Engineering a nanobody against bacterial ribosomal protein uS8

The starting design was a nanobody that sat with its CDR2 and CDR3 loops against a loop-rich face of uS8, a protein of the bacterial small ribosomal subunit. All structures and outcomes described here were computed, and none was measured in an experiment.

Target sequence: MAVHDTIGDFLTIIRNASAARKEKTVTQHSKMRLALLAILKDEGYIADYAEGQNDKGFKTLEITFKYVGSTPAITGIERHSTPGRRLYYGVREIPRVLGGLGVAILTTSKGVMRAREARENGIGGELVCKVW

Starting nanobody: DVQLVESGGGLVQAGGSLRLSCAASGFTVSKYIMYWGRQAPGKGREWVSGIGGVIGRIAYASSVKGRFTISRDNAKNTLYLQMNNLKPEDTALYYCARVEVLSGSYLIAYWGQGTQVTVSS

Predicted structure:
């Protein structure tokens, strides 16, 4: 383990909690994590999220997971760009996740957004993760 | 064992309609990403439409958007493709598939034998 990857840790928390059928989990807060949760909620992959604070005063994010019956709404979520290897795409090179069935999330000069939004705005960015 | 059996193909005049069915056994359709593909003679396989996961996201290839509708009936464990305003270029062997995703990439793990659709001018 050569390089710290806080987004990779975050996605692993989400993946494991969803697979274990947890109703909620609480994680550390960051602007990146908040932005990712907003997209996940809007796309229907989680039920809700909330900002909070723990007993020591550190900011937190609470994630409420979404299930249909016993099956998680998140089939998979993967980190693609890491601190040691960054994946930048021009607007024409932005990959589609499963033909549009999933969502790719980018960081761009105009913020964190869906790949669809980046293409509509004619901008490229770094691929952060894919969800489906 | 996983099985996918397509039906509903046939010969149809241009402008006509067909409804394809894909009966699945050995797994629950609503838990997986499913899609319809097609293969015209002498050409590679082409993705047509997909429906994914329990939240049911839907996508279409640009060549069929507005003419084809994918759906599923979870009680019957069956995937459908309603094809309207058919064109000669829609002639192909149509097949359904269950998609496995590994590291964010498609892997087609299971597909059926296919059903032939032939559109005459």
């Amino acid at each position: 383990m050569a390089v710290h990857d806080t987004i990779g840790d975050f996605l692993t928390i989400i993946r494991n909690a969803s697979a274990a059928r947890k109703e909620k989990t609480v994680t550390q807060h960051s602007k990146m994590r908040l932005a990712l949760l907003a997209i996940l909620k809007d796309e229907g992959y989680i039920a809700d999220y909330a900002e909070g604070q723990n007993d020591k005063g550190f900011k937190t994010l609470e994630i409420t997971f979404k299930y249909v019956g016993s099956t998680p709404a998140i089939t998979g979520i993967e980190r693609h760009s890491t601190p040691g290897r960054r994946l930048y795409y021009g607007v024409r090179e932005i990959p589609r996740v499963l033909g549009g069935l999933g969502v790719a999330i980018l960081t761009t000069s105009k913020g964190v957004m869906r790949a669809r939004e980046a293409r509509e705005n004619g901008i490229g960015g770094e691929l952060v993760c894919k969800v489906w | 064992d996983v099985q996918l059996v397509e039906s509903g193909g046939g010969l149809v005049q241009a402008g006509g309609s067909l409804r394809l069915s894909c009966a699945a056994s050995g797994f629950t359709v609503s838990k997986y990403i499913m899609y319809w593909g097609r293969q015209a003679p002498g050409k590679g396989r082409e993705w047509v439409s997909g429906i994914g996961g329990v939240i049911g996201r839907i996508a279409y290839a640009s060549s069929v958007k507005g003419r084809f509708t994918i759906s599923r009936d979870n009680a019957k464990n069956t995937l459908y493709l309603q094809m309207n305003n058919l064109k000669p270029e829609d002639t192909a062997l149509y097949y359904c598939a269950r998609v496995e995703v590994l590291s964010g990439s498609y892997l087609i793990a299971y597909w059926g034998q296919g059903t032939q659709v032939t559109v005459s001018s």

Residues are numbered sequentially along each chain, not by an antibody scheme. The nanobody gathered around the target loop running from L98 to L101, which it met with framework W47, with A59 of CDR2, and with V101 and Y106 of CDR3. Its R57 formed a salt bridge with target E43, while its V54 and I55 covered target Y45, V68, T71 and A73. Each mutant was made from, and compared with, the best design so far, called the parent.

The first mutant was I58T+Y106G. Binder I58 had only grazed target L101, whereas Y106 had rested on target L98 and hydrogen-bonded to its backbone. The pair was predicted to be advantageous and became the parent. T58 still grazed L101, and G106 kept only a faint contact with L98. The contacts did not explain the gain, but the tyrosine was evidently dispensable.

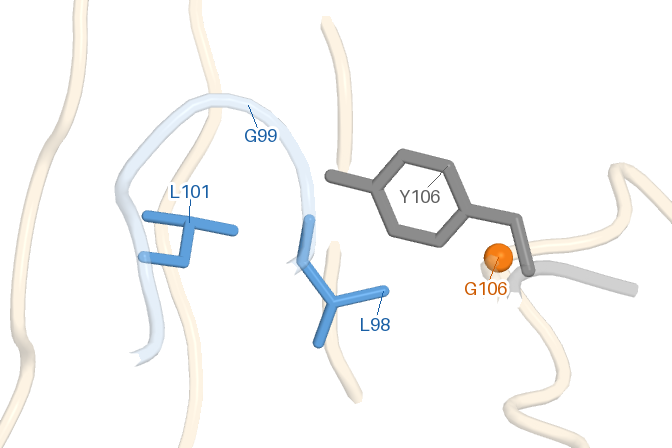
Y106G is shown beside target L98, G99 and L101, with the old side chain gray, the new one orange and target residues blue. Throughout, dashed lines are the polar contacts of just the one model drawn; the discussion ignores those that don't recur across predictions.

In G50R+G106Y, the replaced glycines had lightly touched target L101 and L98, respectively. This mutant was predicted to be severely damaging and could not be placed reliably on the target. Since the starting design had accommodated Y106, suspicion fell on R50, which probably lacked room beside the target loop.

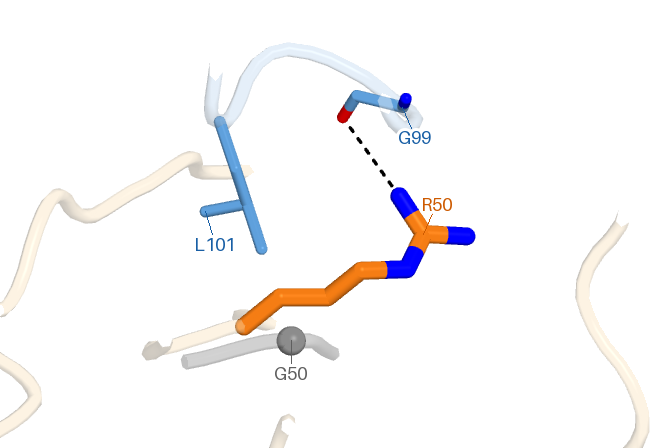
G50R is shown near target G99 and L101.

Next came I33M+R57E. Binder I33 had brushed target L98 and L101. R57, besides its salt bridge, had hydrogen-bonded to target Y45 and to the backbones of E43 and L101. The changes were predicted to be damaging. The nanobody shifted, with M33 against target L101 and W132, and E57 against L101 and bonded to the backbone of G102. Glutamate cannot pair with the acidic E43, and that loss may have outweighed the new packing.

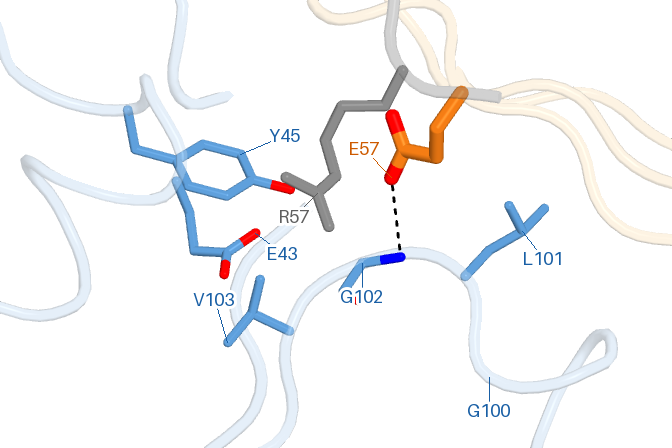
R57E is shown with target E43, Y45, L101 and G102.

The mutant G52E+G104P+S105D altered small residues with only marginal contacts: G52 with target L101, G104 with E78, V97, L98 and W132, and S105 with L98. It was predicted to be highly damaging, and no dependable binding mode emerged. Added negative charge or a loop stiffened by proline could have been responsible, but the effects could not be separated.

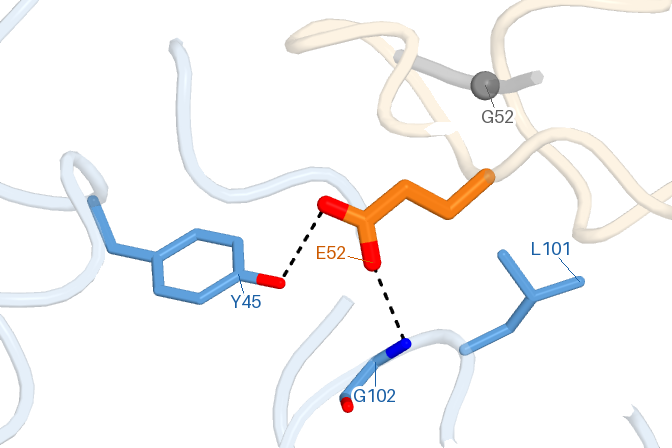
G52E is shown near target Y45, L101 and G102.

I33T+G50A+R57I replaced two residues at the fringe of the target's L98 to L101 loop, along with the arginine that held E43 and Y45. The combination was predicted to be severely damaging, leaving the nanobody's position uncertain. Isoleucine offers neither the charge nor the hydrogen bonds of arginine, a plausible cause, although the other changes may have contributed.

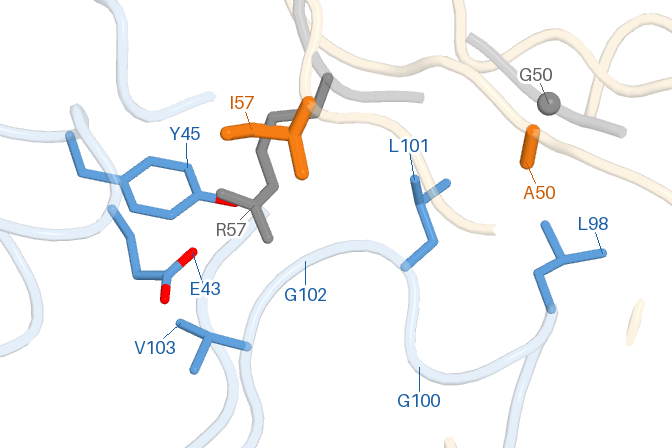
R57I and G50A are shown with target E43, Y45, L98 and L101.

In R57A+T58R, arginine moved one place along the chain, from the position facing target E43 to one that skimmed L101. The move was predicted to be very damaging, and it yielded no credible complex. Adjacent side chains in an extended segment tend to point opposite ways, so R58 probably could not take over the bonds of R57.

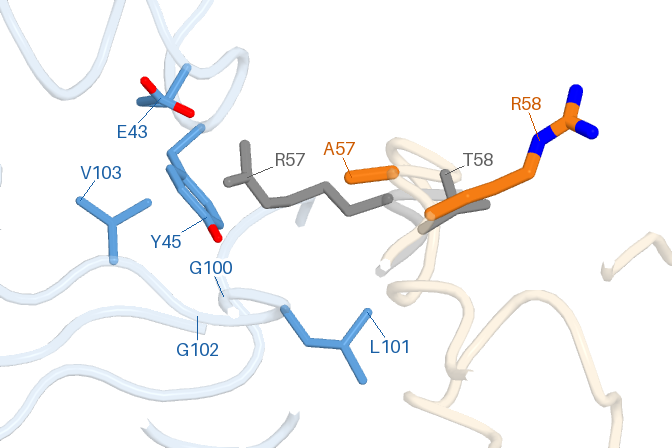
R57A and T58R are shown with target E43, Y45 and L101.

The next mutant was G52H+V99L+S105P. Binder G52 and S105 had grazed target L101 and L98, and V99 had made no lasting contact. Predicted to be advantageous, these changes were carried forward. In a shifted pose, H52 hydrogen-bonded to target T75 and the backbone of A73, L99 reached target L98, and P105 had no steady partner. Binder K31 settled on target T71 and binder I33 on T75 and W132, while binder V101 let go of L98 and W132. The longer side chains at 52 and 99 likely bridged gaps, one with polar bonds and the other with hydrophobic contact.

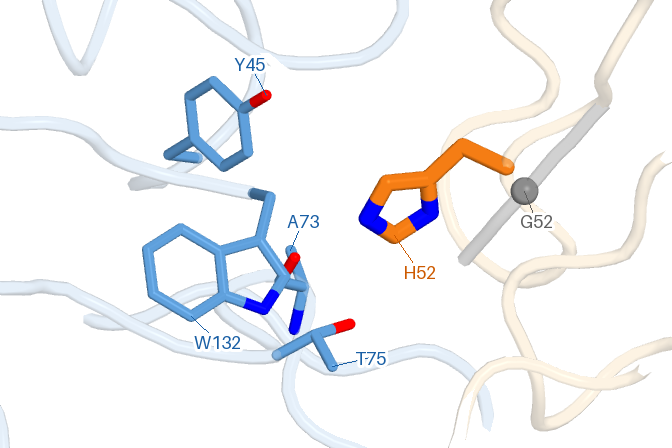
G52H is shown with target Y45, A73, T75 and W132.

H52A+I55W+L102Y removed that histidine and enlarged two aliphatic residues, I55 on target Y45 and A73, and L102 on target L98 and W132. The result was predicted to be strongly damaging, with no well-defined placement. Loss of the histidine's bonds and crowding by the aromatic rings were both reasonable explanations.

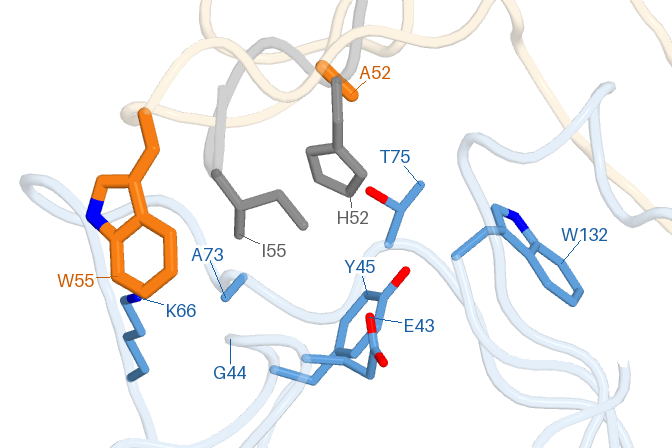
I55W and H52A are shown near target Y45, A73 and T75, with the mutant laid onto the parent's pose.

In K31Y+A59F+G104N, binder K31 had lain against target T71, A59 against G100 and L101, and G104 loosely near E78, H80 and K130. The set was predicted to be severely damaging. Y31 kept the T71 contact, N104 brushed E78 and W132, and F59 lay on G99 and L101. Binder Y35 gained a hold on the target loop, but binder W47 lost L98 and G99, and I33 lost L98. The bulky phenylalanine may have displaced W47 from a loop that alanine had let it approach.

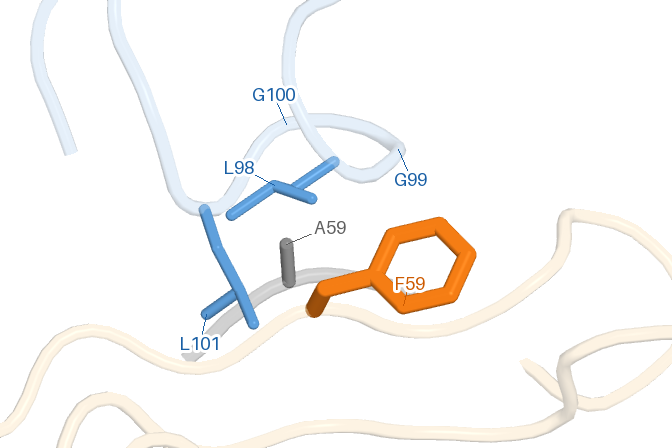
A59F is shown against target L98, G99, G100 and L101.

G50T+L99D+G104S changed the leucine resting on target L98 and the glycines bordering target L101 and E78. It was predicted to be highly damaging, and the model found no convincing arrangement. Aspartate is costly to bury against a leucine, and either glycine may also have been needed for its small size.

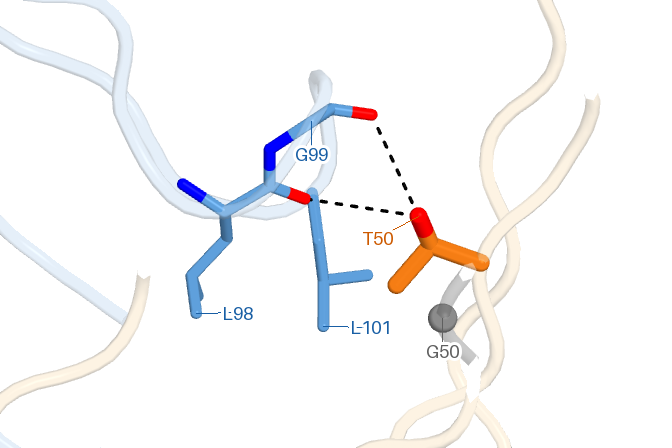
G50T is shown beside target L98, G99 and L101.

In M34W+G50F+R57N, binder M34 had made no steady target contact, G50 had skimmed L101, and R57 had paired with E43. These changes were predicted to be very damaging and gave no trustworthy pose. Asparagine could not preserve the salt bridge, and phenylalanine probably crowded the interface. Position 34 usually faces the nanobody's core, so tryptophan might also have strained the fold.

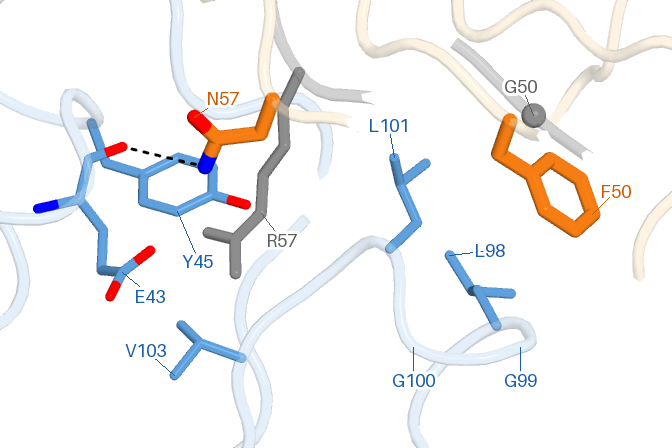
R57N and G50F are shown with target E43, Y45, L98 and L101.

G50K+I55V+G104V again replaced the glycines near target L101 and E78, and shortened the isoleucine on Y45 and A73. The mutant was predicted to be severely damaging, and its contacts could not be assigned with confidence. Added bulk at the glycine positions seemed a likely cause, perhaps compounded by thinner packing at 55.

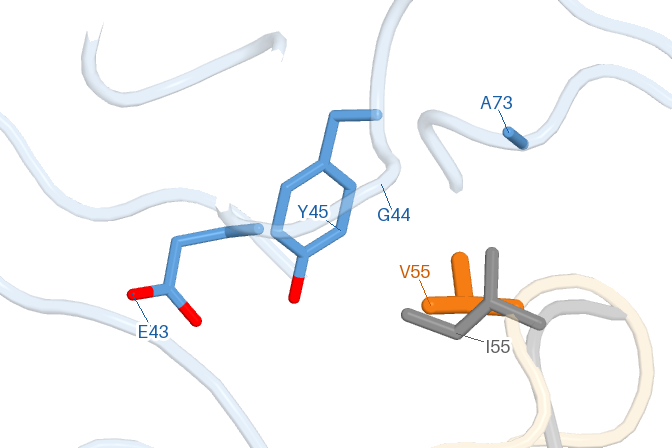
I55V is shown with target E43, G44, Y45 and A73.

With H52G+L99V+P105G, the residues touching target A73, T75 and L98 returned to their starting identities, and a proline with no steady contact became glycine. This was predicted to be damaging. G52 merely grazed target L101, V99 lost contact, and G105 brushed H80. Binder V101 regained target L98, but K31 left T71 and I33 left T75 and W132. The reversal supported the value of H52, L99 and P105 as a group without singling one out.

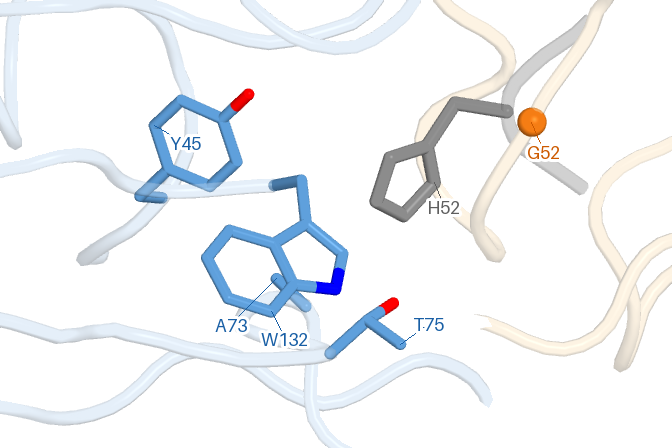
H52G is shown with target Y45, A73, T75 and W132.

In V29S+K31R+I55L, binder V29 had lacked a steady partner, K31 had touched target T71, and I55 had covered Y45 and A73. The mutant was predicted to be advantageous and became the new parent. R31 and L55 kept the same partners, S29 remained free, and binder H52 lost its hydrogen bond to target T75. Leucine may have fitted its patch better, but the contacts offered no clear explanation.

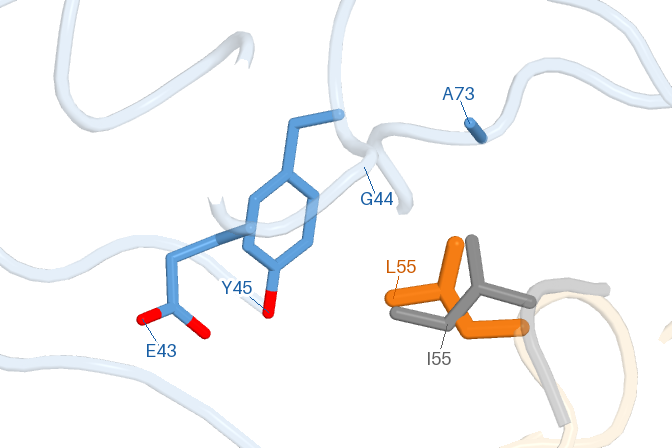
I55L is shown with target E43, G44, Y45 and A73.

I33Q+H52V+S103Y followed. Binder I33 had nestled against target T75, L98 and W132, H52 now sat loosely near A73 and T75, and S103 grazed E78. The changes were predicted to be strongly damaging, and no reliable complex was obtained. A polar glutamine probably suited the largely hydrophobic patch poorly, though V52 and Y103 could have shared the blame.

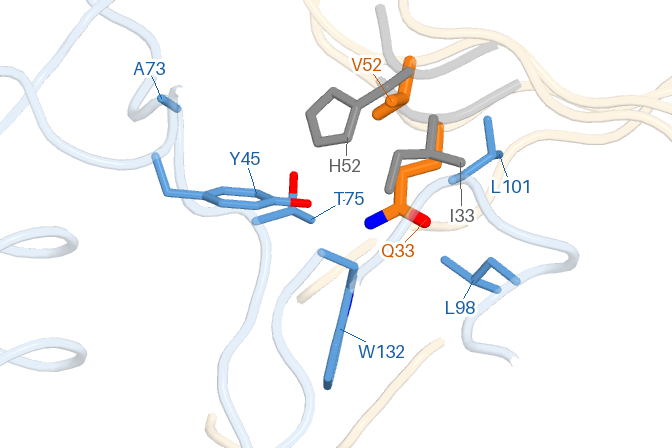
I33Q and H52V are shown near target T75, L98 and W132, with the mutant laid onto the parent's pose.

In L55H+G104D, the leucine had lain on target Y45 and A73, and the glycine's backbone had hydrogen-bonded to target E78. The pair was predicted to be severely damaging. H55 kept the leucine's partners, added G44 and bonded to the backbone of A73, while D104 rested on H80 without the bond to E78. Repulsion between D104 and E78, or the cost of burying histidine, may have outweighed the added contacts.

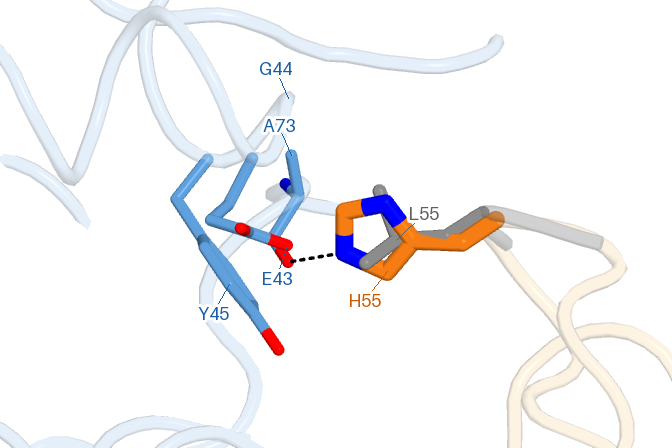
L55H is shown with target E43, G44, Y45 and A73.

The best design overall therefore carried V29S+K31R+G52H+I55L+I58T+V99L+S105P+Y106G. Together these changes were predicted to be highly advantageous relative to the start, although the modelled interface was only moderately confident.

Final nanobody: DVQLVESGGGLVQAGGSLRLSCAASGFTSSRYIMYWGRQAPGKGREWVSGIHGVLGRTAYASSVKGRFTISRDNAKNTLYLQMNNLKPEDTALYYCARLEVLSGPGLIAYWGQGTQVTVSS

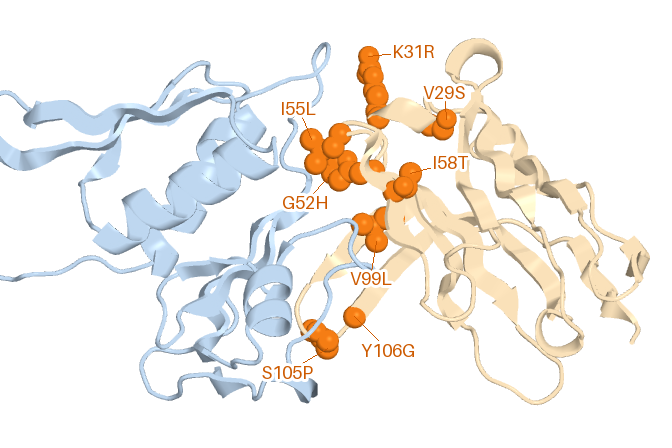
The final complex is shown with the target pale blue, the binder pale orange and the side chains that differ from the start as orange spheres.

The predictions favored a binder that combined a polar anchor with close hydrophobic packing. The anchor was R57, which paired with target E43 and hydrogen-bonded to Y45 and nearby backbone. Binder I33, W47, L99 and L102 surrounded target L98, with I33 and L102 also covering W132. Aliphatic V54 and L55 lay on the patch around target A73, and the long side chain of R31 on T71. Histidine at 52 was favored in company with L99 and P105.

Small residues were preferred where the chains came close: G50 and A59 by target L101, and G104 by target E78. Every mutant that enlarged one of these or replaced R57 was predicted to be damaging, though each also carried other changes. With that caveat, the predictions argued against bulk at those small positions, polar side chains facing target L98, and acidic ones near target E43 or E78.